# Designing a minibinder against an HPt domain-containing protein

The starting design is a 69-residue helical minibinder that lies with its first two helices against the target, an HPt domain-containing protein from Eubacteriales. Every structure here, and every gain, loss or tie in binding, is a computed estimate rather than a measurement.

Target sequence: MKDTARTVLTEAGINVDTALKRFLDDEEMYFEFLNSFVEDTLMSRLKQAVQNGSVDDAFEAAHALKGLCANLSIDSMSKMIVPMVEILRDRSMEGIPEDFKGLSQTYENVCTAITKVCTVQ

Starting design: SSEEEARRLARRLARLAAKNPGIKEEEVINILEAHFQLSGNPELAERLLKRAVREYEKALRELRRERRR

Folding the sequences together gives this model.
């Protein structure tokens, strides 16, 4: 992997070494999965659930997004979404709209980083 | 389709495992599972994952048999 690509992903909060090891050191495969993350709909589904005040839909989307971020080692998002999942698991929306604003900003930073790396390659 | 992409991924993973004996089936399963998470089909995940794992195992056996010859 180019040092610039590693730096961009790391600054976005992605644990590149852990992710590459999980993807068998196959850099091309890892980038394919990262690009698929940018196209995934779980974040937009979470947004809709939060806007609608639907705790069950929000839990379902957040729980799935937590698993996806763990698989891709997107630590910056994982540290935000893990506590949100626990609030939603308890069937509470308390603080979730504010938490989602922070998560959304981090998501945008992550997707920008992925797009930059995948476009340059 | 998501299933067709998973079969192609399974064959790719078999080629990697054939070249690197240290790759464990658990690691391959985790990657195939991530594929189905990203494909937006969690309701189909268990059955489709089992099919993808079988494709991986079949492809790996064929590649290992070829290398012994």

On the binder's first helix, L9 rests on target M29 and F33, L13 on M29, and L16 on D26. Binder R12 also lies against M29 and forms salt bridges with target D26, E28 and E32. Binder I23, in a loop, and E27, on the second helix, both touch target L24.

Further along that helix, binder I31 nestles among target F23, L24, M29 and F33. Binder A34 meets target F33 and N71, H35 leans on F33, and Q37 hydrogen-bonds to N71. Binder L38 sits against target F33, S36, D40 and L68.

Every swap is in the binder, and each design is compared with the template, meaning the best design so far.

## 1. L9D and Q37R

Q: Is L9D with Q37R tolerated without loss of predicted affinity?

A: No, much of it is lost. No reliable bound structure emerges, so the new contacts are unknown. Aspartate puts a charge where leucine covers target M29 and F33, and arginine replaces the hydrogen-bond partner of target N71. Either could be responsible.

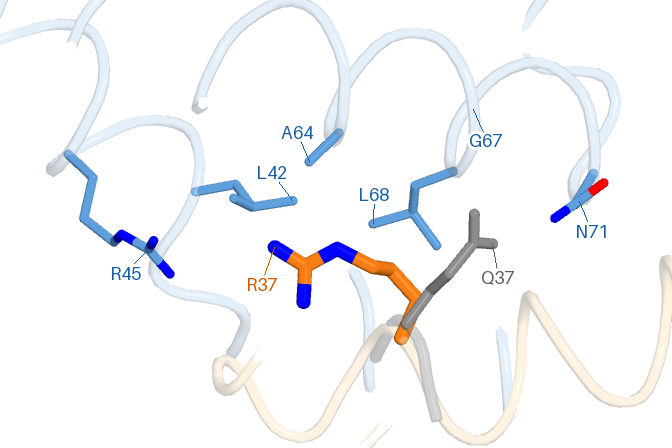
Q37R near target L42, R45, A64, G67, L68 and N71, with the old side chain gray, the new one orange and target residues blue. Dashes in these pictures mark polar contacts in a single prediction; the discussion ignores those that don't recur across predictions.

## 2. L9P

Q: What is the predicted binding outcome of L9P?

A: A large reduction, and the binder cannot be placed with confidence. Proline lacks leucine's reach toward target M29 and F33, and it cannot donate the backbone hydrogen bond a helix needs. It probably disturbs both the contact and the first helix.

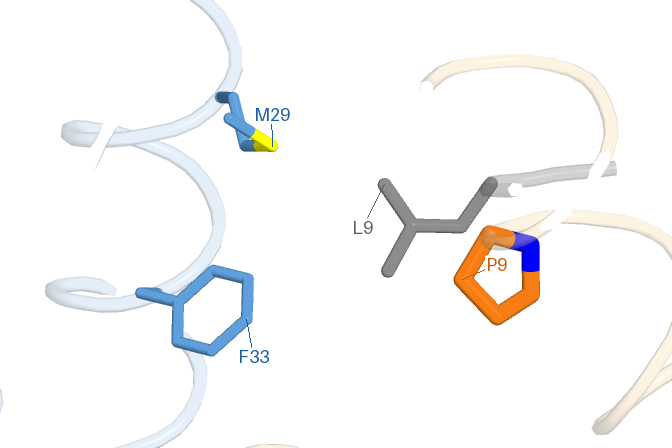
L9P beside target M29 and F33.

## 3. I31M and H35Q

Q: Does I31M with H35Q undermine the template's modelled binding?

A: Yes, severely, leaving no trustworthy pose. In the template, I31 fills the hydrophobic patch of target F23, L24, M29 and F33, while H35 lays its ring against F33. Both replacements are more flexible and may fit less snugly, but their effects cannot be separated.

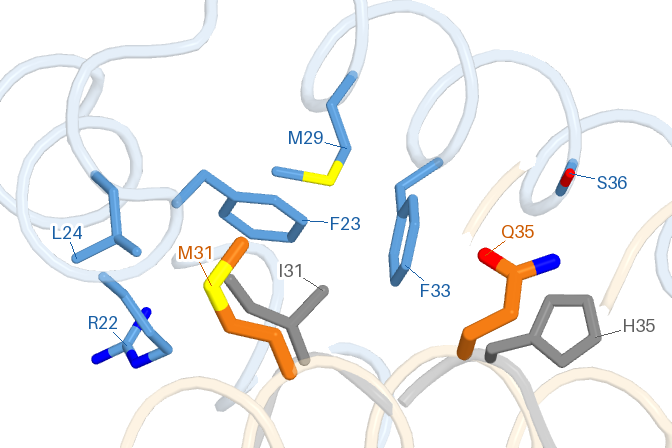
I31M and H35Q with target R22, F23, L24, M29, F33 and S36.

## 4. L9I

Q: In which direction does L9I push predicted binding?

A: Sharply downward. Isoleucine keeps the contact with target F33 but no longer reaches M29. It is as greasy as leucine, yet branches closer to the backbone and suits a helix less well, which suggests that shape matters at this position of the first helix.

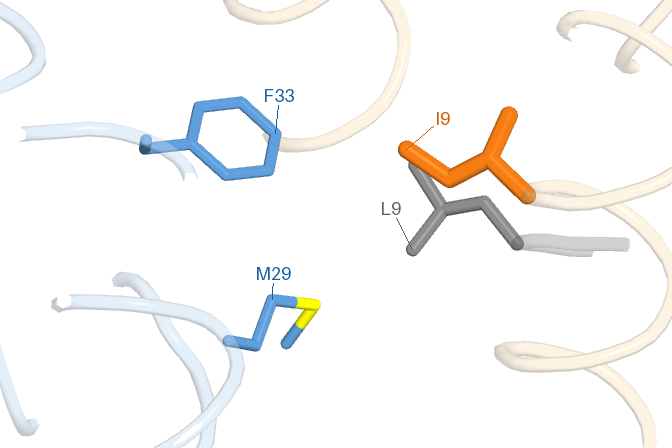
L9I next to target M29 and F33.

## 5. I23V

Q: Is I23V tolerated without loss of computed affinity?

A: Yes, affinity is about unchanged, and the template stays. The shorter valine still touches target L24 from the loop. Binder L9 loses its contact with target M29 at no evident cost, so that contact alone is unlikely to explain the drop with L9I.

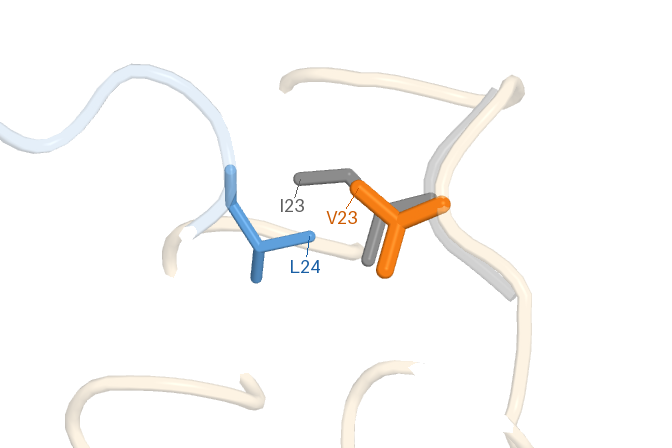
I23V alongside target L24.

## 6. H35E

Q: What does H35E do to expected binding?

A: It reduces it greatly. Glutamate touches target F33 as histidine does, and binder Q37 even gains a contact with target G67, so the contacts alone do not explain the fall. A negative charge is plausibly a poor substitute for a ring beside F33, on a face already rich in acidic residues.

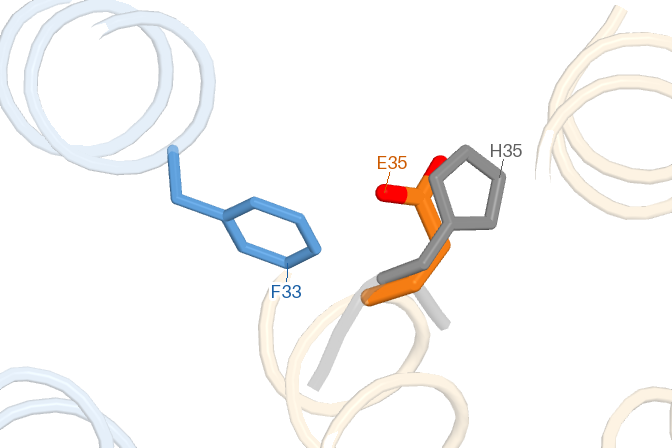
H35E against target F33.

## 7. L16M and I31F

Q: Does L16M with I31F undermine what the template does well?

A: Yes, predicted binding falls steeply. Binder M16 adds target L24 and M29 to its contact with D26, while F31 gains target R22 but gives up L24. Binder A34 acquires a backbone hydrogen bond to target N71, and L38 reaches target G67.

However, binder L9 leaves target M29 and F33, and R12 loses its salt bridge to target E28. The larger ring may be prying the first helix away, though M16 could contribute too.

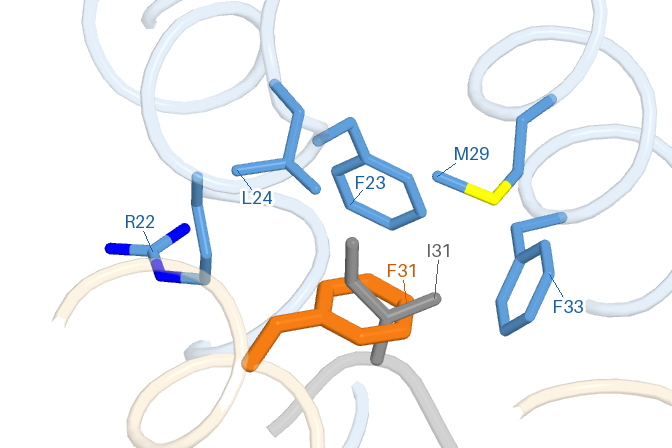
I31F among target R22, F23, L24, M29 and F33.

## 8. L9M and Q37G

Q: Which way do L9M and Q37G together push modelled binding?

A: Far downward. Methionine holds target F33 but not M29. Glycine has no side chain to hydrogen-bond with target N71 and tends to loosen a helix, and neighbouring binder L38 slips off target S36. Either swap, or both, could account for the decline.

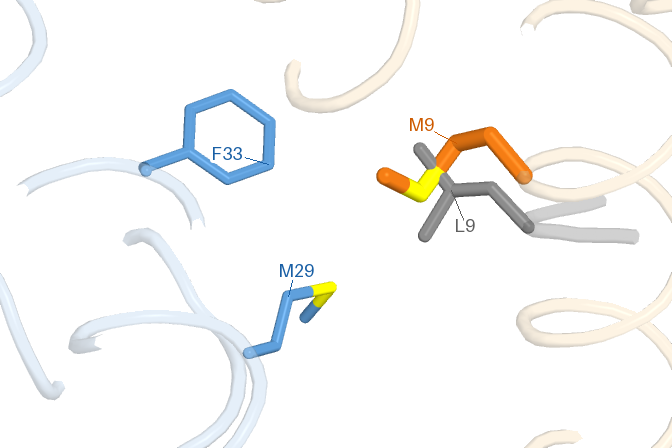
L9M with target M29 and F33.

## 9. A34L

Q: Is A34L tolerated without loss of predicted affinity?

A: Yes, and affinity even improves. Alanine on the second helix touches target F33 and N71, and leucine keeps both while extending to target F23. The likely benefit is that it fills spare room beside the aromatic rings and buries more hydrophobic surface. This design becomes the template, so A34L is carried forward.

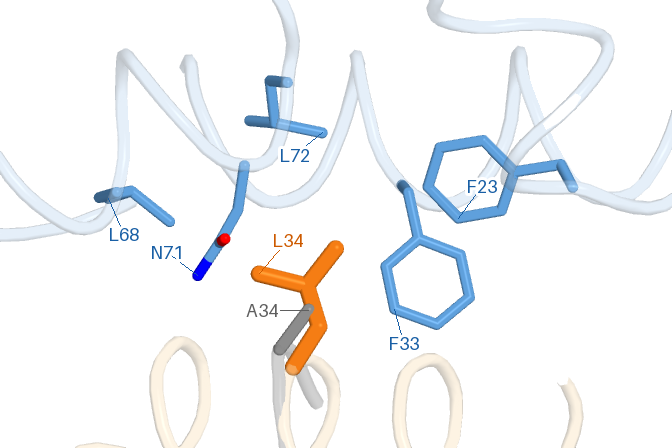
A34L amid target F23, F33, L68, N71 and L72.

## 10. I23L and E27S

Q: What is the computed binding outcome of I23L with E27S?

A: A reduction. Binder L23 still meets target L24, but the short serine only grazes it, where glutamate's longer chain lies against it. The hydrogen bond from binder Q37 to target N71 also disappears. These losses may explain the result, without showing which swap causes it.

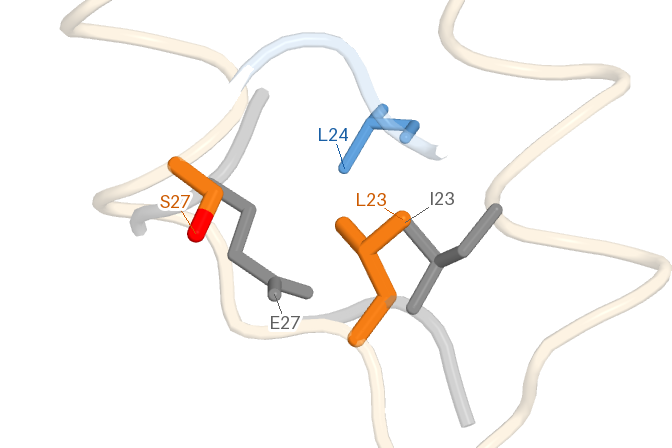
I23L and E27S around target L24.

## 11. I23V and R61A

Q: Does I23V with R61A undermine the template's predicted binding?

A: No, it keeps pace, though neither swap is adopted. Valine again preserves the loop's contact with target L24. Binder position 61, on the third helix, has no lasting contact with the target as either arginine or alanine.

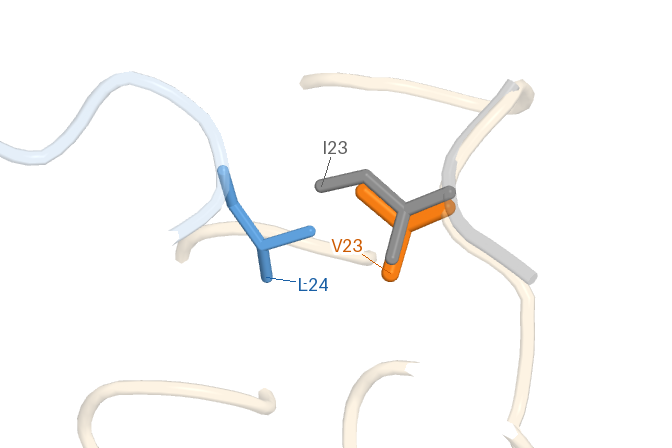
I23V near target L24.

## 12. L38F

Q: In which direction does L38F push expected binding?

A: Nowhere; it stays put, as does the template. Phenylalanine retains leucine's contacts with target F33, S36, D40 and L68 and adds target F37. This end of the second helix appears to have room for a ring, but the extra contact brings no clear reward.

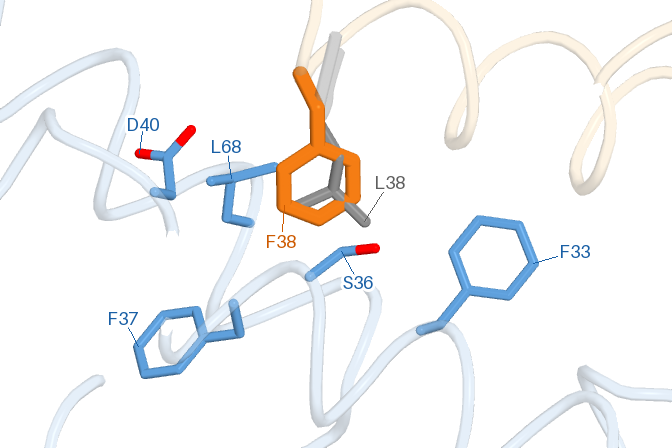
L38F with target F33, S36, F37, D40 and L68.

## 13. L16I

Q: Is L16I tolerated without loss of modelled affinity?

A: Yes, with affinity essentially level. In the current template, binder L16 only brushes target L24, D26 and M29, whereas isoleucine settles against L24 and D26. The position seems peripheral enough to accept either shape, and the swap is not kept.

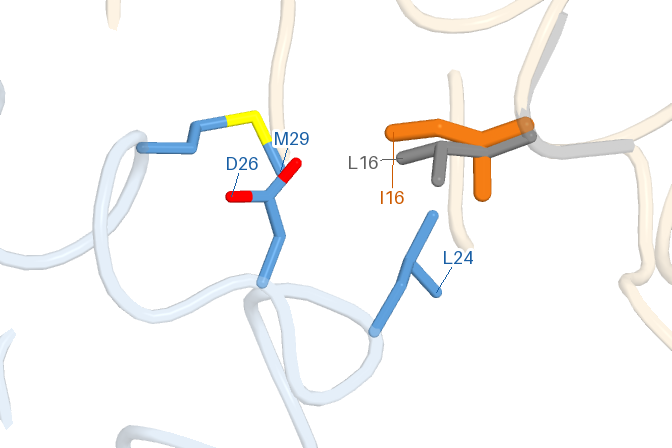
L16I beside target L24, D26 and M29.

## 14. L16I and L38F

Q: What is the predicted binding outcome of combining L16I and L38F?

A: No meaningful shift. Binder I16 again lies against target L24 and D26, and F38 again adds target F37. Each swap is neutral alone, and their added contacts do not sum to a gain, so the template stands.

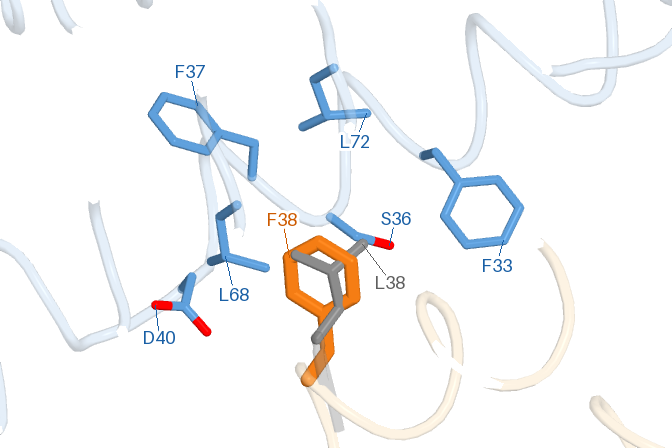
L38F among target F33, S36, F37, D40, L68 and L72.

## 15. R61A

Q: Does R61A by itself undermine the template's computed binding?

A: No, it holds even. Neither side chain engages the target steadily from the third helix, and alanine is comfortable in helices, so there is probably little to disturb. The template keeps its arginine.

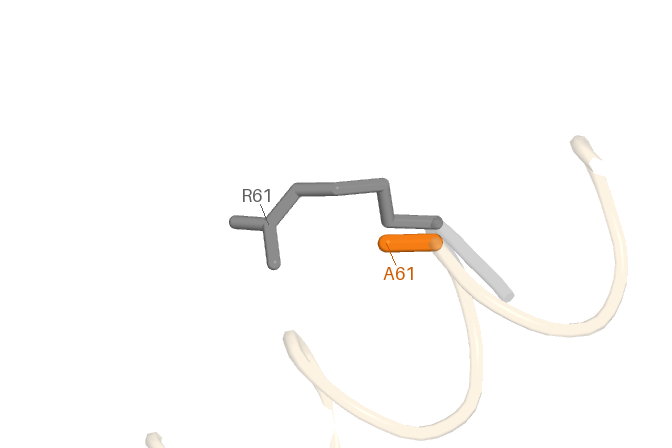
R61A, with no target residue close enough to be drawn.

## 16. H35F

Q: Where does H35F push predicted binding?

A: Neither up nor down, and the template is unchanged. Phenylalanine rests on target F33 just as histidine does. Set beside the large loss with glutamate, this suggests that the site accepts a ring, polar or not, and dislikes a negative charge.

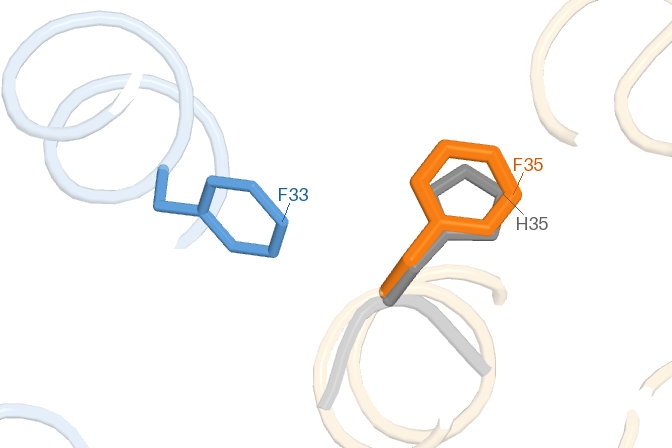
H35F facing target F33.

## 17. H35F and R51P

Q: Is H35F with R51P tolerated without loss of expected affinity?

A: Yes, and affinity rises. Binder F35 stays on target F33, position 51 on the third helix makes no stable target contact before or after, and binder L9 lets go of target M29. These contacts do not explain the gain.

Since H35F alone is neutral, proline may act indirectly by reshaping the binder, perhaps only in partnership with F35. Both swaps join A34L in the new template.

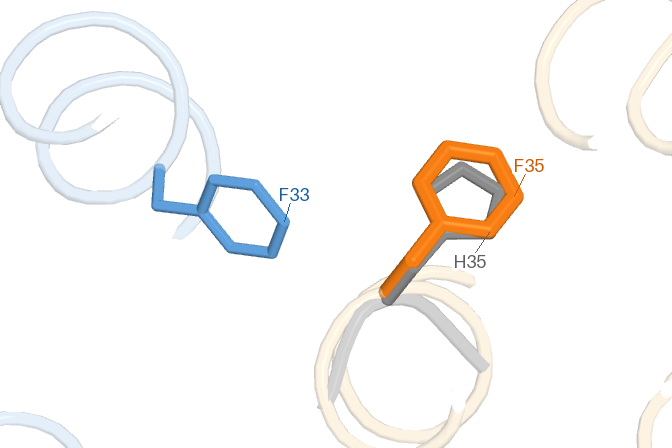
H35F next to target F33.

## 18. I31T

Q: What is the modelled binding outcome of I31T?

A: A large reduction. Threonine retains only target F33, losing F23, L24 and M29. Binder L16 picks up target L24, while L38 loses the contact with target F37 that it has in this template. Threonine branches like isoleucine but is smaller and carries a hydroxyl, so it probably leaves the hydrophobic patch poorly covered.

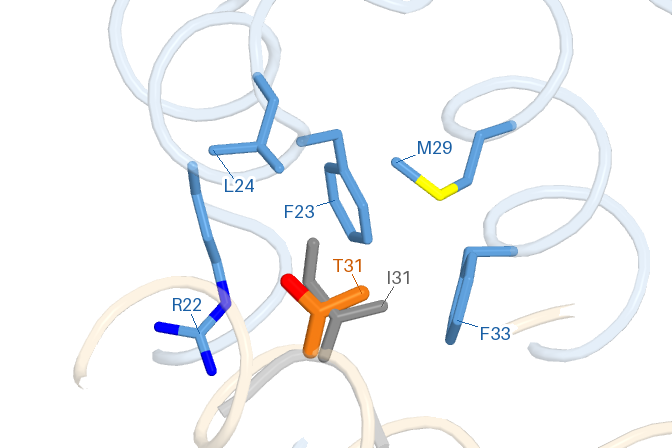
I31T with target R22, F23, L24, M29 and F33.

## 19. R12P and I31T

Q: Does R12P with I31T undermine the template's predicted binding?

A: Yes, badly, and no dependable pose is found. Proline cannot make arginine's salt bridges to target D26, E28 and E32, and it may kink the first helix beside target M29. Because I31T is very damaging alone, the share owed to R12P is uncertain.

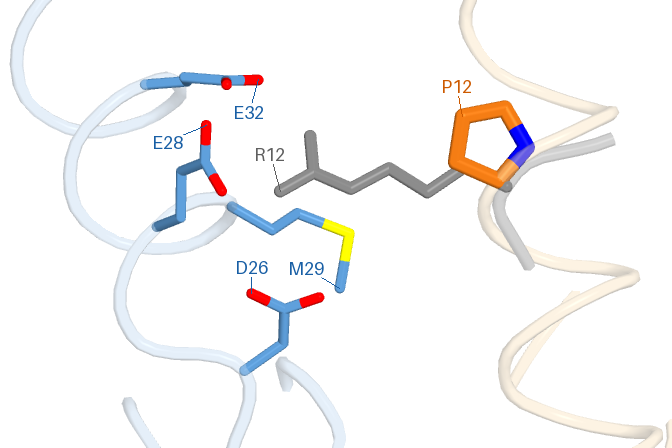
R12P near target D26, E28, M29 and E32, with the variant laid onto the earlier design's pose.

## What this target wants from a binder

The best design overall is design 17, carrying A34L, H35F and R51P. It is predicted to bind far better than the start, with a confidently modelled interface.

Final design: SSEEEARRLARRLARLAAKNPGIKEEEVINILELFFQLSGNPELAERLLKPAVREYEKALRELRRERRR

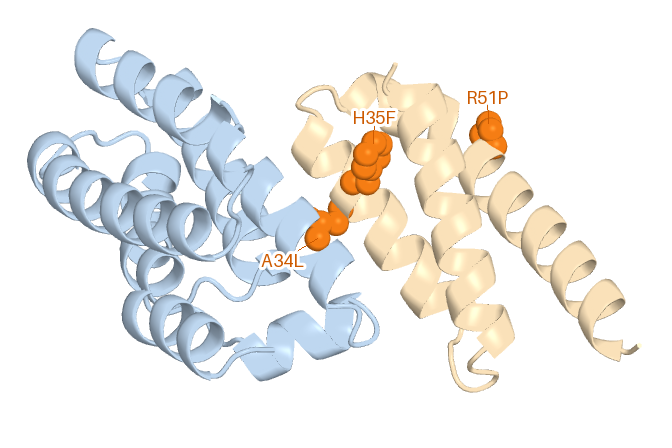
The whole final complex, with the target pale blue, the binder pale orange and side chains that differ from the start as orange spheres.

The predictions favor close hydrophobic cover of target F23, L24, M29 and F33. The binder's second helix supplies most of it, with isoleucine at 31, leucine in place of alanine at 34, histidine or phenylalanine at 35, and leucine or phenylalanine at 38. On the first helix, they favor leucine at 9 against target F33, with L13 remaining on target M29.

Around this core, the best model keeps binder R12 against the target's acidic D26, E28 and E32, binder Q37 hydrogen-bonded to target N71, and binder E27 on target L24, although none is tested alone. Binder positions 16, 23 and 61 accept isoleucine, valine and alanine respectively. Proline at 51 is supported only alongside F35.

The predictions argue against proline or even isoleucine at binder position 9, a negative charge at 35, and a small polar side chain at 31. Methionine and phenylalanine at 31 also fare poorly, though only in paired swaps. Added contacts are not always rewarded, so the favored approach is to fill the space beside target F23 and F33 while preserving the fit at binder positions 9 and 31.